The site on this target poses an awkward chemical problem. It is made of strand edges and neighbouring loops, and its surface is mostly polar: amides and hydroxyls, a few acids, and only scattered greasy side chains. A binder cannot simply bury a large oily patch here. It has to satisfy polar groups, answer negative charge, and still find something to lie against. The target is a secretion system C-terminal sorting domain-containing protein from Confluentibacter flavum, and the binder is an antibody Fv with a heavy and a light variable domain.

Every structure and every outcome below was computed by a structure prediction model; nothing was measured in an assay.

Target sequence: MVLKFGQVFEEINISIVNSMGQKIYNTTFNFSDAVTFGIGNASKGLYFVTVNTNTAETATLKFIKN

Starting antibody, heavy then light: VH: EVQLQESGPSLVKPSQTLSLTCSVTGVSITSDVANWIRKFPGNKFEYMGYIYSPDNIYYNPSLKSRISFTRDTSKNQFYLKLNSVTTEDTATYYCAIGQRRIWGAGTTVTVSS VL: DVVMTQSPVSLPVSLGDQASISCRSSQSLLFVTGNNFLHWFLQKPGQSPKLLIYKASNLDSGVPDRFSGSGSGTDFTFKISRVEAEDLGVYFCFQTYQRPLTFGGGTKLEIK

Here is the predicted structure of the unmutated complex.
């Protein structure tokens, strides 16, 4: 999965939880305007991707792995 | 070794456009965010913004209507234009790269009639 | 904008003294990763600014270990354990947590 932001952030944190709220992925990217990540080893189902940037902005994306 | 050097006029009249050049050696300007910062008399710094690419530019909102950034990757230079200057734009102007770790020595611009 | 308040404005010292400089922000600079986006630099007359401390407590490459930084959230401290003549100049904090980037007003370190 690739997210493009249209601006450079000093730090971007990506956190992914499954439908039970278990954190299955957490990584940080530095000085980036785009990030690439995936959950290729995770089981099929519903996931929630939380994106945090160092400008105090946050977004949560709903994701279905088939 | 990475080096930055600011160049441009030292004196500009009110209402004119200030144009500055930052010349970079030792690293490509496309590898990092290229910043402009100014220091007013009295040790007051103001972040002016950055250019990362033609489609990824940030301007400080306090300057947004008057300021523009461009670059020339073939010359490894990036540029500042500040329109409609007043005496309040009198400052030392710096360029910076490397996540603001590497700065030029600055160029002092006086706005005076 | 995040307001950065730095104190003192002037810090007269004798060589060999410890120096301590305070920086406060109007908003927390602490990110979810545990990093604080607060940095310290020194500017000597006629010279380029030189980064000393990044992310509150990390020494930049080549900076002597007599320099240190601490603090989190809104309150930050910069220290020199033993002042040397080469340390004289104006010290600034600045934050990169929120745009526009903003700076403290500076602290002039000078000999008594």

Residues are numbered sequentially along each chain, not by an antibody scheme. The site includes target Gly6 to Glu11, Asn13, Asn26, Thr28, Phe31, Asn52 to Glu57. The model did not place the starting antibody reliably, so its contacts could not be read. Each trial was compared with the running best, which at first was this antibody.

## Trial 1: heavy Asp55 to Glu

This replacement in CDR-H2 was predicted to be harmless, ranking level with the running best, which was kept. It lengthened an acidic side chain without changing its charge. In the new model, heavy Glu55 had no lasting contact with the target, which may be why so little changed.

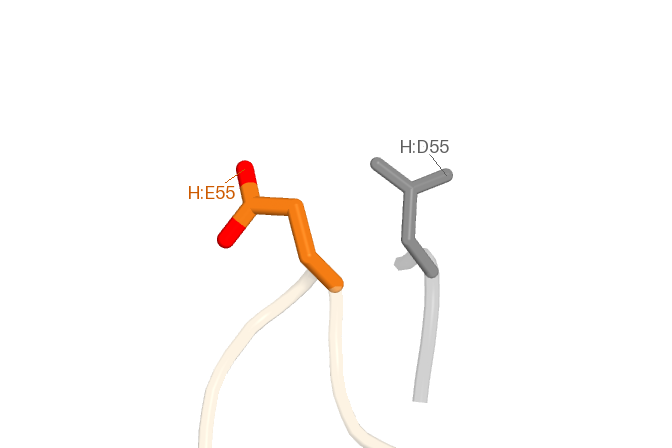
Heavy Asp55 to Glu, with the old side chain in gray and the new one in orange; no target residue is close enough to be drawn in blue. These views use one predicted model apiece and draw its polar contacts as dashes; the text goes by what most predictions agree on, which may be fewer bonds.

## Trial 2: light Val32 to Ser

In CDR-L1, a small greasy side chain gave way to a small polar one. The replacement was neutral by the score, and the running best stayed as it was. Neither model was placed reliably, so the contacts offer no explanation.

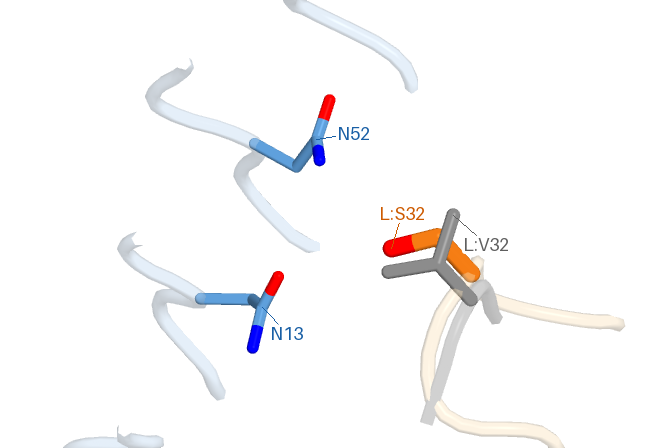
Light Val32 to Ser, drawn with target Asn13 and Asn52.

## Trial 3: light Arg99 to Ile

This CDR-L3 replacement removed a positive charge and put a branched hydrocarbon in its place. It ranked about equal to the running best and was not carried forward. The new model laid light Ile99 against target Gln7, but with no trustworthy earlier contacts for light Arg99, gain and loss could not be weighed.

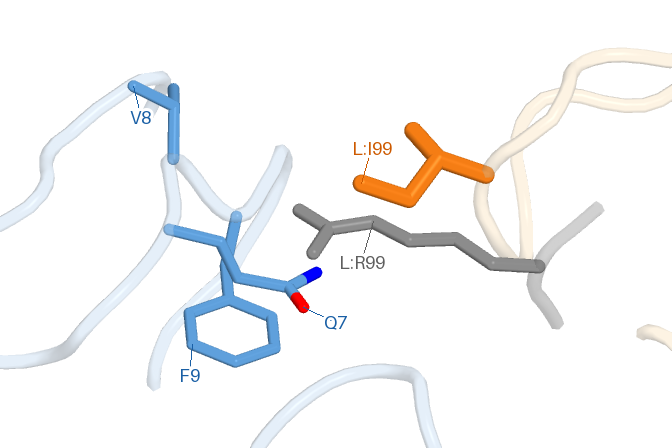
Light Arg99 to Ile, drawn with target Gln7, Val8 and Phe9.

## Trial 4: light Phe31 to Trp, light Thr33 to Arg

Together, these two CDR-L1 replacements were predicted to impair binding, and the running best was kept. One enlarged an aromatic ring; the other exchanged a small hydroxyl side chain for a long, charged one. Neither model gave a dependable placement, so the result could not be traced to contacts or assigned to either replacement.

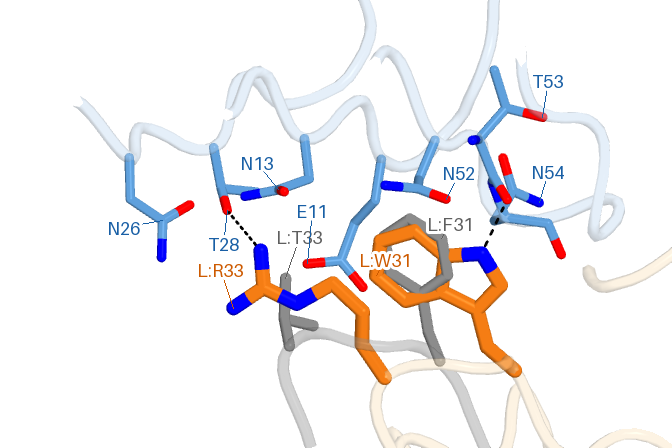
Light Phe31 to Trp and light Thr33 to Arg, drawn with target Glu11, Asn13, Asn26, Thr28, Asn52, Thr53 and Asn54.

## Trial 5: heavy Asn56 to Trp, light Asn35 to Phe

The pair ranked worse than the running best and was dropped. Both replacements, one in CDR-H2 and one in CDR-L1, exchanged a polar amide for a large aromatic. On a largely polar site that may be a poor trade, but without reliable contacts this is only a suggestion, and the two effects cannot be separated.

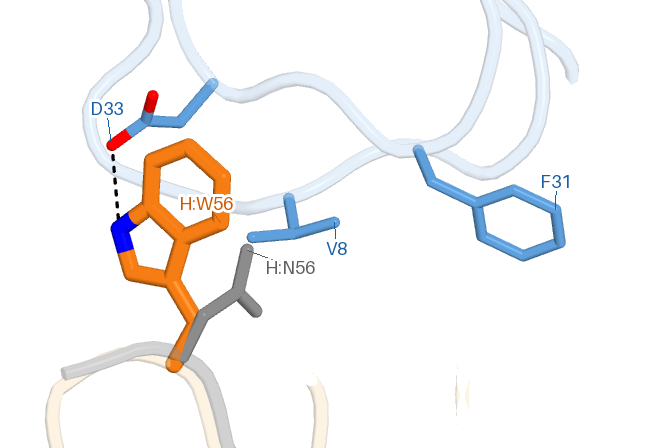
Heavy Asn56 to Trp, with the old binder laid onto the new pose, drawn with target Val8, Phe31 and Asp33.

## Trial 6: heavy Val33 to Phe, heavy Asn56 to His

By the score this pair was inferior, so the running best remained unchanged. Heavy Val33, in CDR-H1, became a larger aromatic without a polar group; heavy Asn56, in CDR-H2, became an aromatic ring that can still hydrogen-bond. Again no contact was dependable enough to explain the result or to divide the blame.

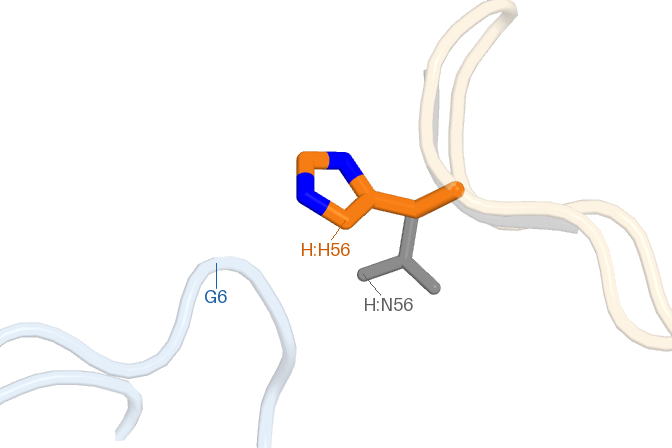
Heavy Asn56 to His, with the old binder laid onto the new pose, drawn with target Gly6.

## Trial 7: light Tyr97 to Arg

This single CDR-L3 replacement was predicted to improve binding and became part of the running best. No contacts could be read for light Tyr97. Light Arg97 now made light contact with target Thr53, Asn54, Thr55 and Ala56. A plausible reason is that a long, polar side chain suits this mostly polar stretch better than a bulky aromatic does.

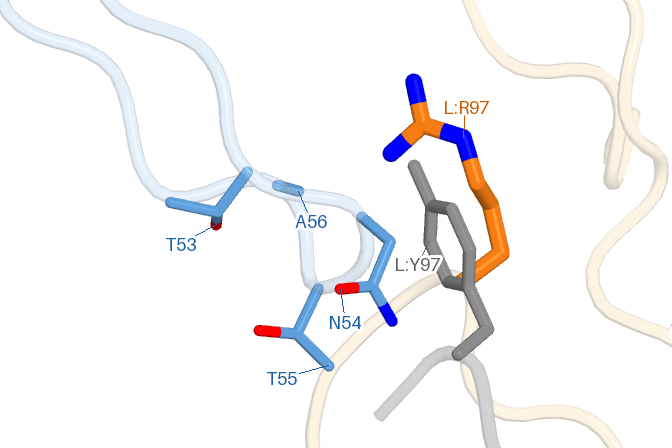
Light Tyr97 to Arg, drawn with target Thr53, Asn54, Thr55 and Ala56.

## Trial 8: heavy Tyr52 to Leu, light Arg97 to Ser

The two replacements together ranked lower, and the running best kept both original residues. Beforehand, heavy Tyr52 in CDR-H2 had grazed target Val8 and Asp33, while light Arg97 had touched target Thr53 through Ala56. Afterwards neither position had a reliable contact. Light Ser97 is polar but much shorter, so lost reach may have contributed; the trial cannot say how much came from heavy Leu52.

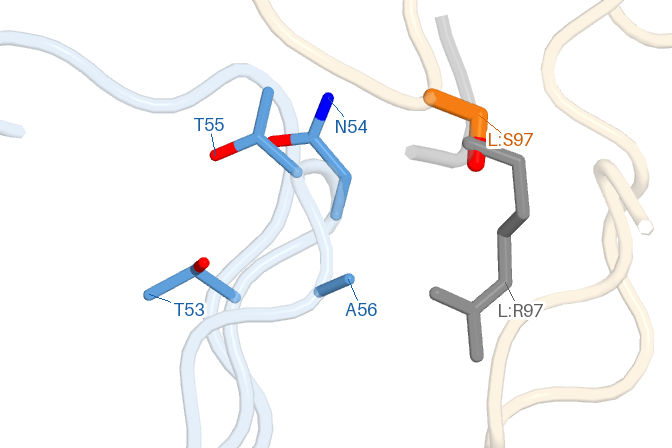
Light Arg97 to Ser, drawn with target Thr53, Asn54, Thr55 and Ala56.

## Trial 9: light Phe37 to Tyr

Adding one hydroxyl in CDR-L1 was predicted to be harmful, and light Phe37 was retained. The ring lay against target Glu10, Glu11 and Asn54 both before and after, and light Tyr37 even gained a hydrogen bond to target Glu11. Elsewhere, however, light Lys55 lost its salt bridge with that same glutamate. The lost charge pairing may have outweighed the new hydrogen bond, a reminder that an added bond is not automatically a net gain.

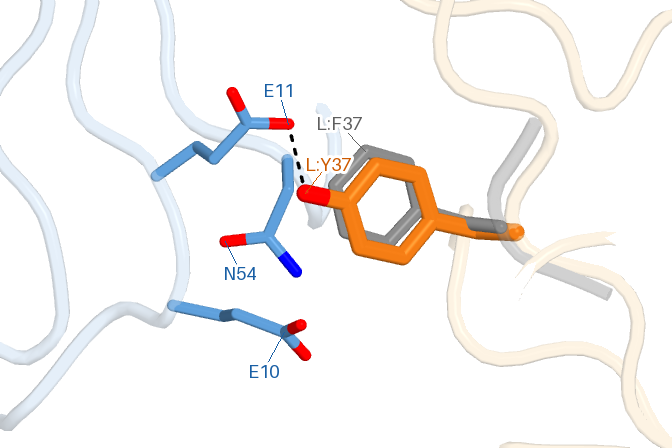
Light Phe37 to Tyr, drawn with target Glu10, Glu11 and Asn54.

## Trial 10: heavy Asn56 to Ser, light Thr33 to Ser

This pair ranked better, and both replacements were carried forward. In CDR-H2, heavy Asn56 had only brushed target Gly6 and Gln7; heavy Ser56 formed a hydrogen bond to the backbone of target Gly6. In CDR-L1, light Ser33 kept what light Thr33 had: a hydrogen bond to target Glu11 and contact with target Thr28. The visible gain was therefore on the heavy chain, but the trial did not isolate it.

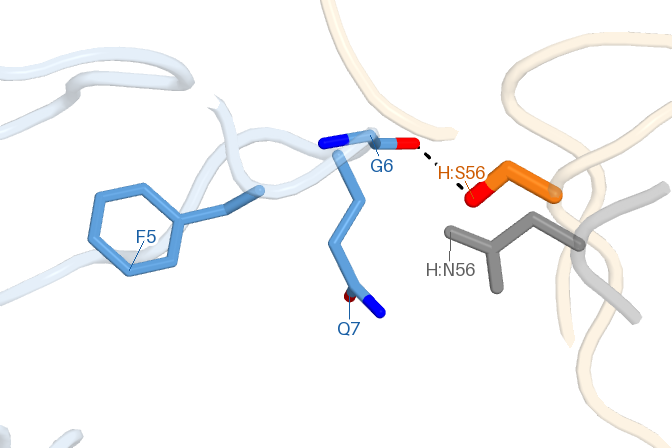
Heavy Asn56 to Ser, drawn with target Phe5, Gly6 and Gln7.

## Trial 11: light Arg99 to His

The replacement was superior by the score and joined the running best, although its contacts seemed to argue the other way. Light Arg99 had hydrogen-bonded to target Gln7, paired its charge with target Glu57 and lain against target Thr55. Light His99 kept only the contact with target Thr55. The listed contacts do not explain the improvement.

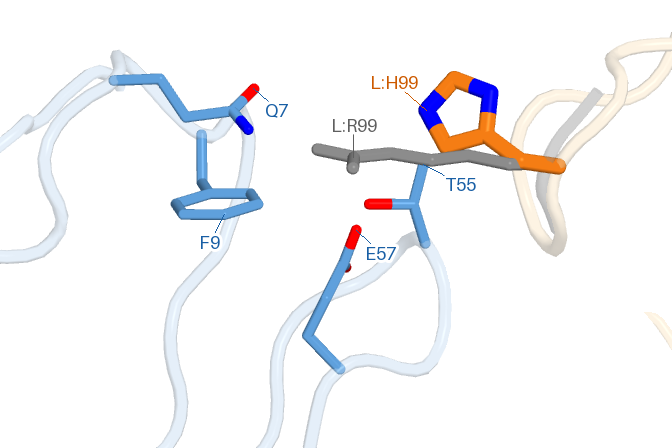
Light Arg99 to His, drawn with target Gln7, Phe9, Thr55 and Glu57.

## Trial 12: heavy Arg100 to Val

In CDR-H3, this replacement was predicted to impair binding, so heavy Arg100 stayed. The arginine had made only slight contact with target Glu10, and heavy Val100 made no steady contact at all. Losing a positive charge near an acidic residue is a reasonable, if unproven, explanation.

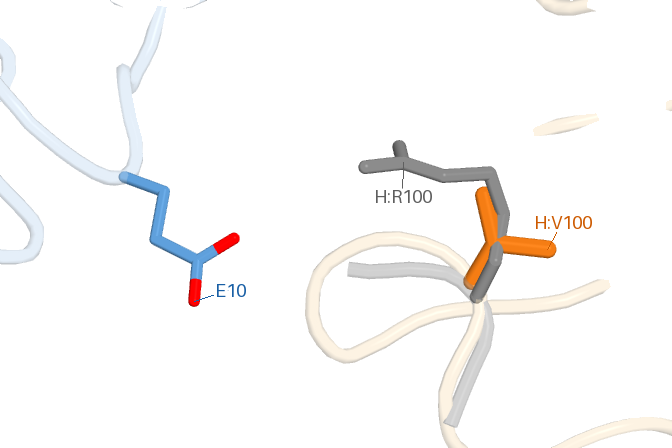
Heavy Arg100 to Val, drawn with target Glu10.

## Trial 13: light Leu59 to Arg

This CDR-L2 replacement was predicted to make no real difference, and the running best was unchanged. Neither the greasy leucine nor the charged arginine had a steady target contact. The position probably sits too far from the interface for the exchange to matter much.

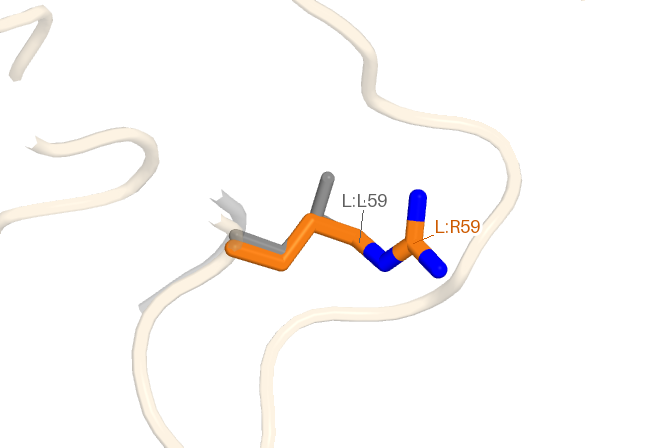
Light Leu59 to Arg, with no target residue close enough to be drawn.

## Trial 14: heavy Asp32 to Ala, heavy Tyr52 to Phe

The pair ranked far worse, a large drop, and neither replacement was kept. Heavy Asp32 in CDR-H1 lost a glancing contact with target Val8. Heavy Tyr52 had lain against target Gly6, Gln7 and Val8 and hydrogen-bonded to target Asp33; heavy Phe52 merely grazed target Val8. Phenylalanine lacks tyrosine's hydroxyl, which fits the lost hydrogen bond, but the share due to each replacement remains unknown.

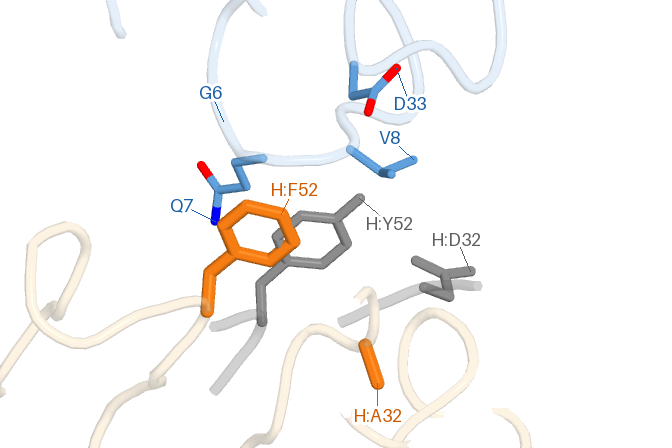
Heavy Tyr52 to Phe and heavy Asp32 to Ala, drawn with target Gly6, Gln7, Val8 and Asp33.

## Trial 15: heavy Ser56 to Asn, heavy Gln99 to Tyr

These replacements, in CDR-H2 and CDR-H3, ranked lower together, and the running best kept serine and glutamine. Heavy Asn56 preserved the hydrogen bond to the backbone of target Gly6 and added both a hydrogen bond and close contact with target Gln7. Heavy residue 99 moved its contact from target Glu10 to target Phe31. The richer contacts at position 56 do not explain the decline, and the loss near target Glu10 is only a candidate cause.

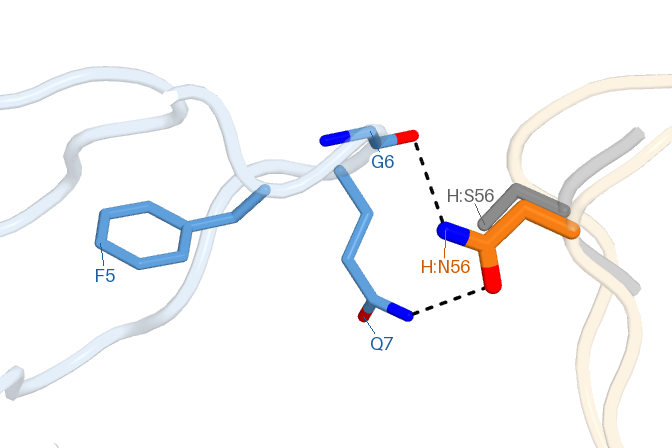
Heavy Ser56 to Asn, drawn with target Phe5, Gly6 and Gln7.

## Trial 16: heavy Ser31 to Asp, heavy Val33 to Tyr

Both CDR-H1 replacements entered the running best, since the pair was predicted to improve binding. Heavy Asp31 lost the slight touch that heavy Ser31 had made on target Val8. Heavy Val33 had barely met target Gln7 and Val8; heavy Tyr33 lay firmly against both and hydrogen-bonded to target Gln7 and to the backbone of target Val8. Heavy Tyr52 gave up its contact with target Val8. Tyrosine's mix of ring and hydroxyl may account for the gain, though heavy Asp31 was not tested apart.

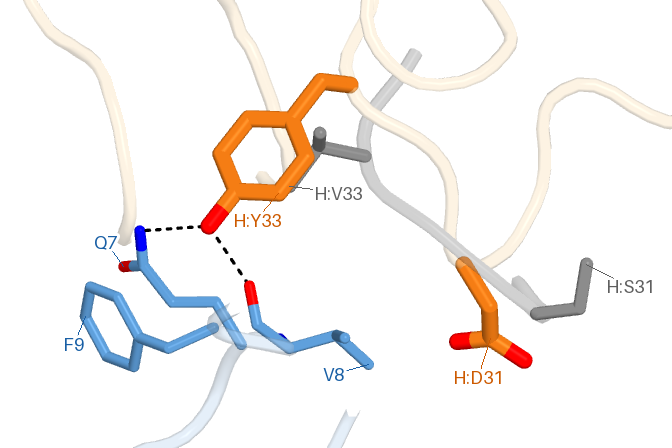
Heavy Val33 to Tyr and heavy Ser31 to Asp, drawn with target Gln7, Val8 and Phe9.

## Trial 17: heavy Ala34 to Trp

This CDR-H1 replacement ranked far worse and was rejected. Neither side chain had a steady target contact, so the damage appeared indirect. Heavy Tyr33 lost its hydrogen bonds to target Gln7 and to the backbone of target Val8, and heavy Ser56 lost its hydrogen bond to target Gln7. New contacts from heavy Tyr52 to target Val8 and heavy Gln99 to target Glu10 did not compensate. The much larger side chain may have disturbed its neighbours.

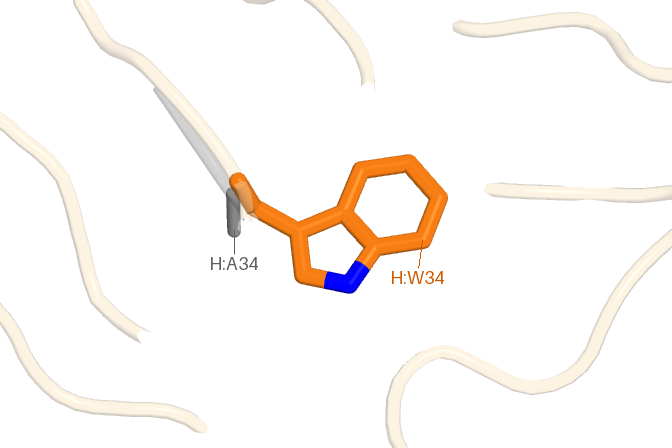
Heavy Ala34 to Trp, with the old binder laid onto the new pose and no target residue close enough to be drawn.

## The overall best

The design from trial 16 remained the best. It carried heavy Ser31 to Asp, Val33 to Tyr and Asn56 to Ser, with light Thr33 to Ser, Tyr97 to Arg and Arg99 to His. It ranked far better than the starting antibody, with a predicted interface of moderate confidence.

Final antibody, heavy then light: VH: EVQLQESGPSLVKPSQTLSLTCSVTGVSITDDYANWIRKFPGNKFEYMGYIYSPDSIYYNPSLKSRISFTRDTSKNQFYLKLNSVTTEDTATYYCAIGQRRIWGAGTTVTVSS VL: DVVMTQSPVSLPVSLGDQASISCRSSQSLLFVSGNNFLHWFLQKPGQSPKLLIYKASNLDSGVPDRFSGSGSGTDFTFKISRVEAEDLGVYFCFQTRQHPLTFGGGTKLEIK

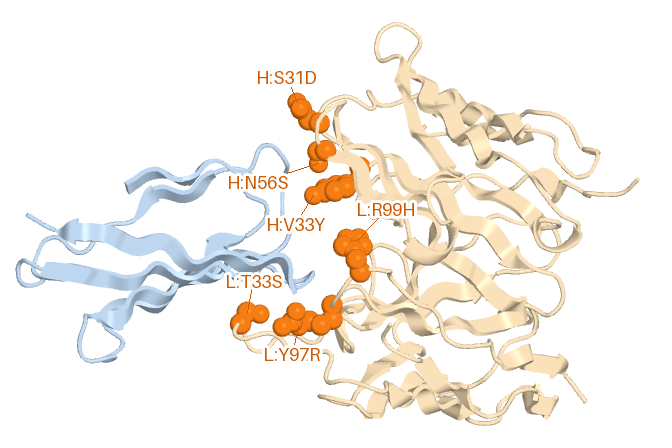
The whole final complex, with the target in pale blue, the binder in pale orange and the side chains that differ from the start as orange spheres.

## What this target wants from a binder

The predictions favor a heavy chain that meets target Gln7 and Val8 with side chains that are both aromatic and polar. Tyrosine at heavy 33 fits that need, though its gain came alongside heavy Asp31. Tyrosine at heavy 52 also looks worth keeping: leucine and phenylalanine each appeared in losing pairs. At heavy 56, small, polar serine is favored over asparagine, although both comparisons included a second replacement.

On the light chain, the clearest lesson is arginine at position 97, which alone improved on tyrosine. In the final model it hydrogen-bonded to the backbone of target Asn54, and its own backbone paired with that of target Ala56. Phenylalanine at light 37 is favored over tyrosine. Light Phe31 lay against target Glu11, Asn13 and Asn52 to Asn54, but its value was never tested alone.

The acids at target Glu10 and Glu11 call for positive charge and hydrogen bonding. Light Lys55 formed salt bridges with both, light Ser33 and Asn35 hydrogen-bonded to target Glu11, and heavy Arg100 ranked better than valine. More charge is not always better, however: histidine beat arginine at light 99, for reasons the contacts do not show.

What the predictions advise against is a bulky residue at heavy 34, where tryptophan upset neighbouring contacts, and the loss of positive charge at heavy 100. Heavy 55 and light 59 offered little leverage in the replacements tried. Above all, contacts should be judged across the whole interface, because a new hydrogen bond in one place can accompany a costlier loss in another.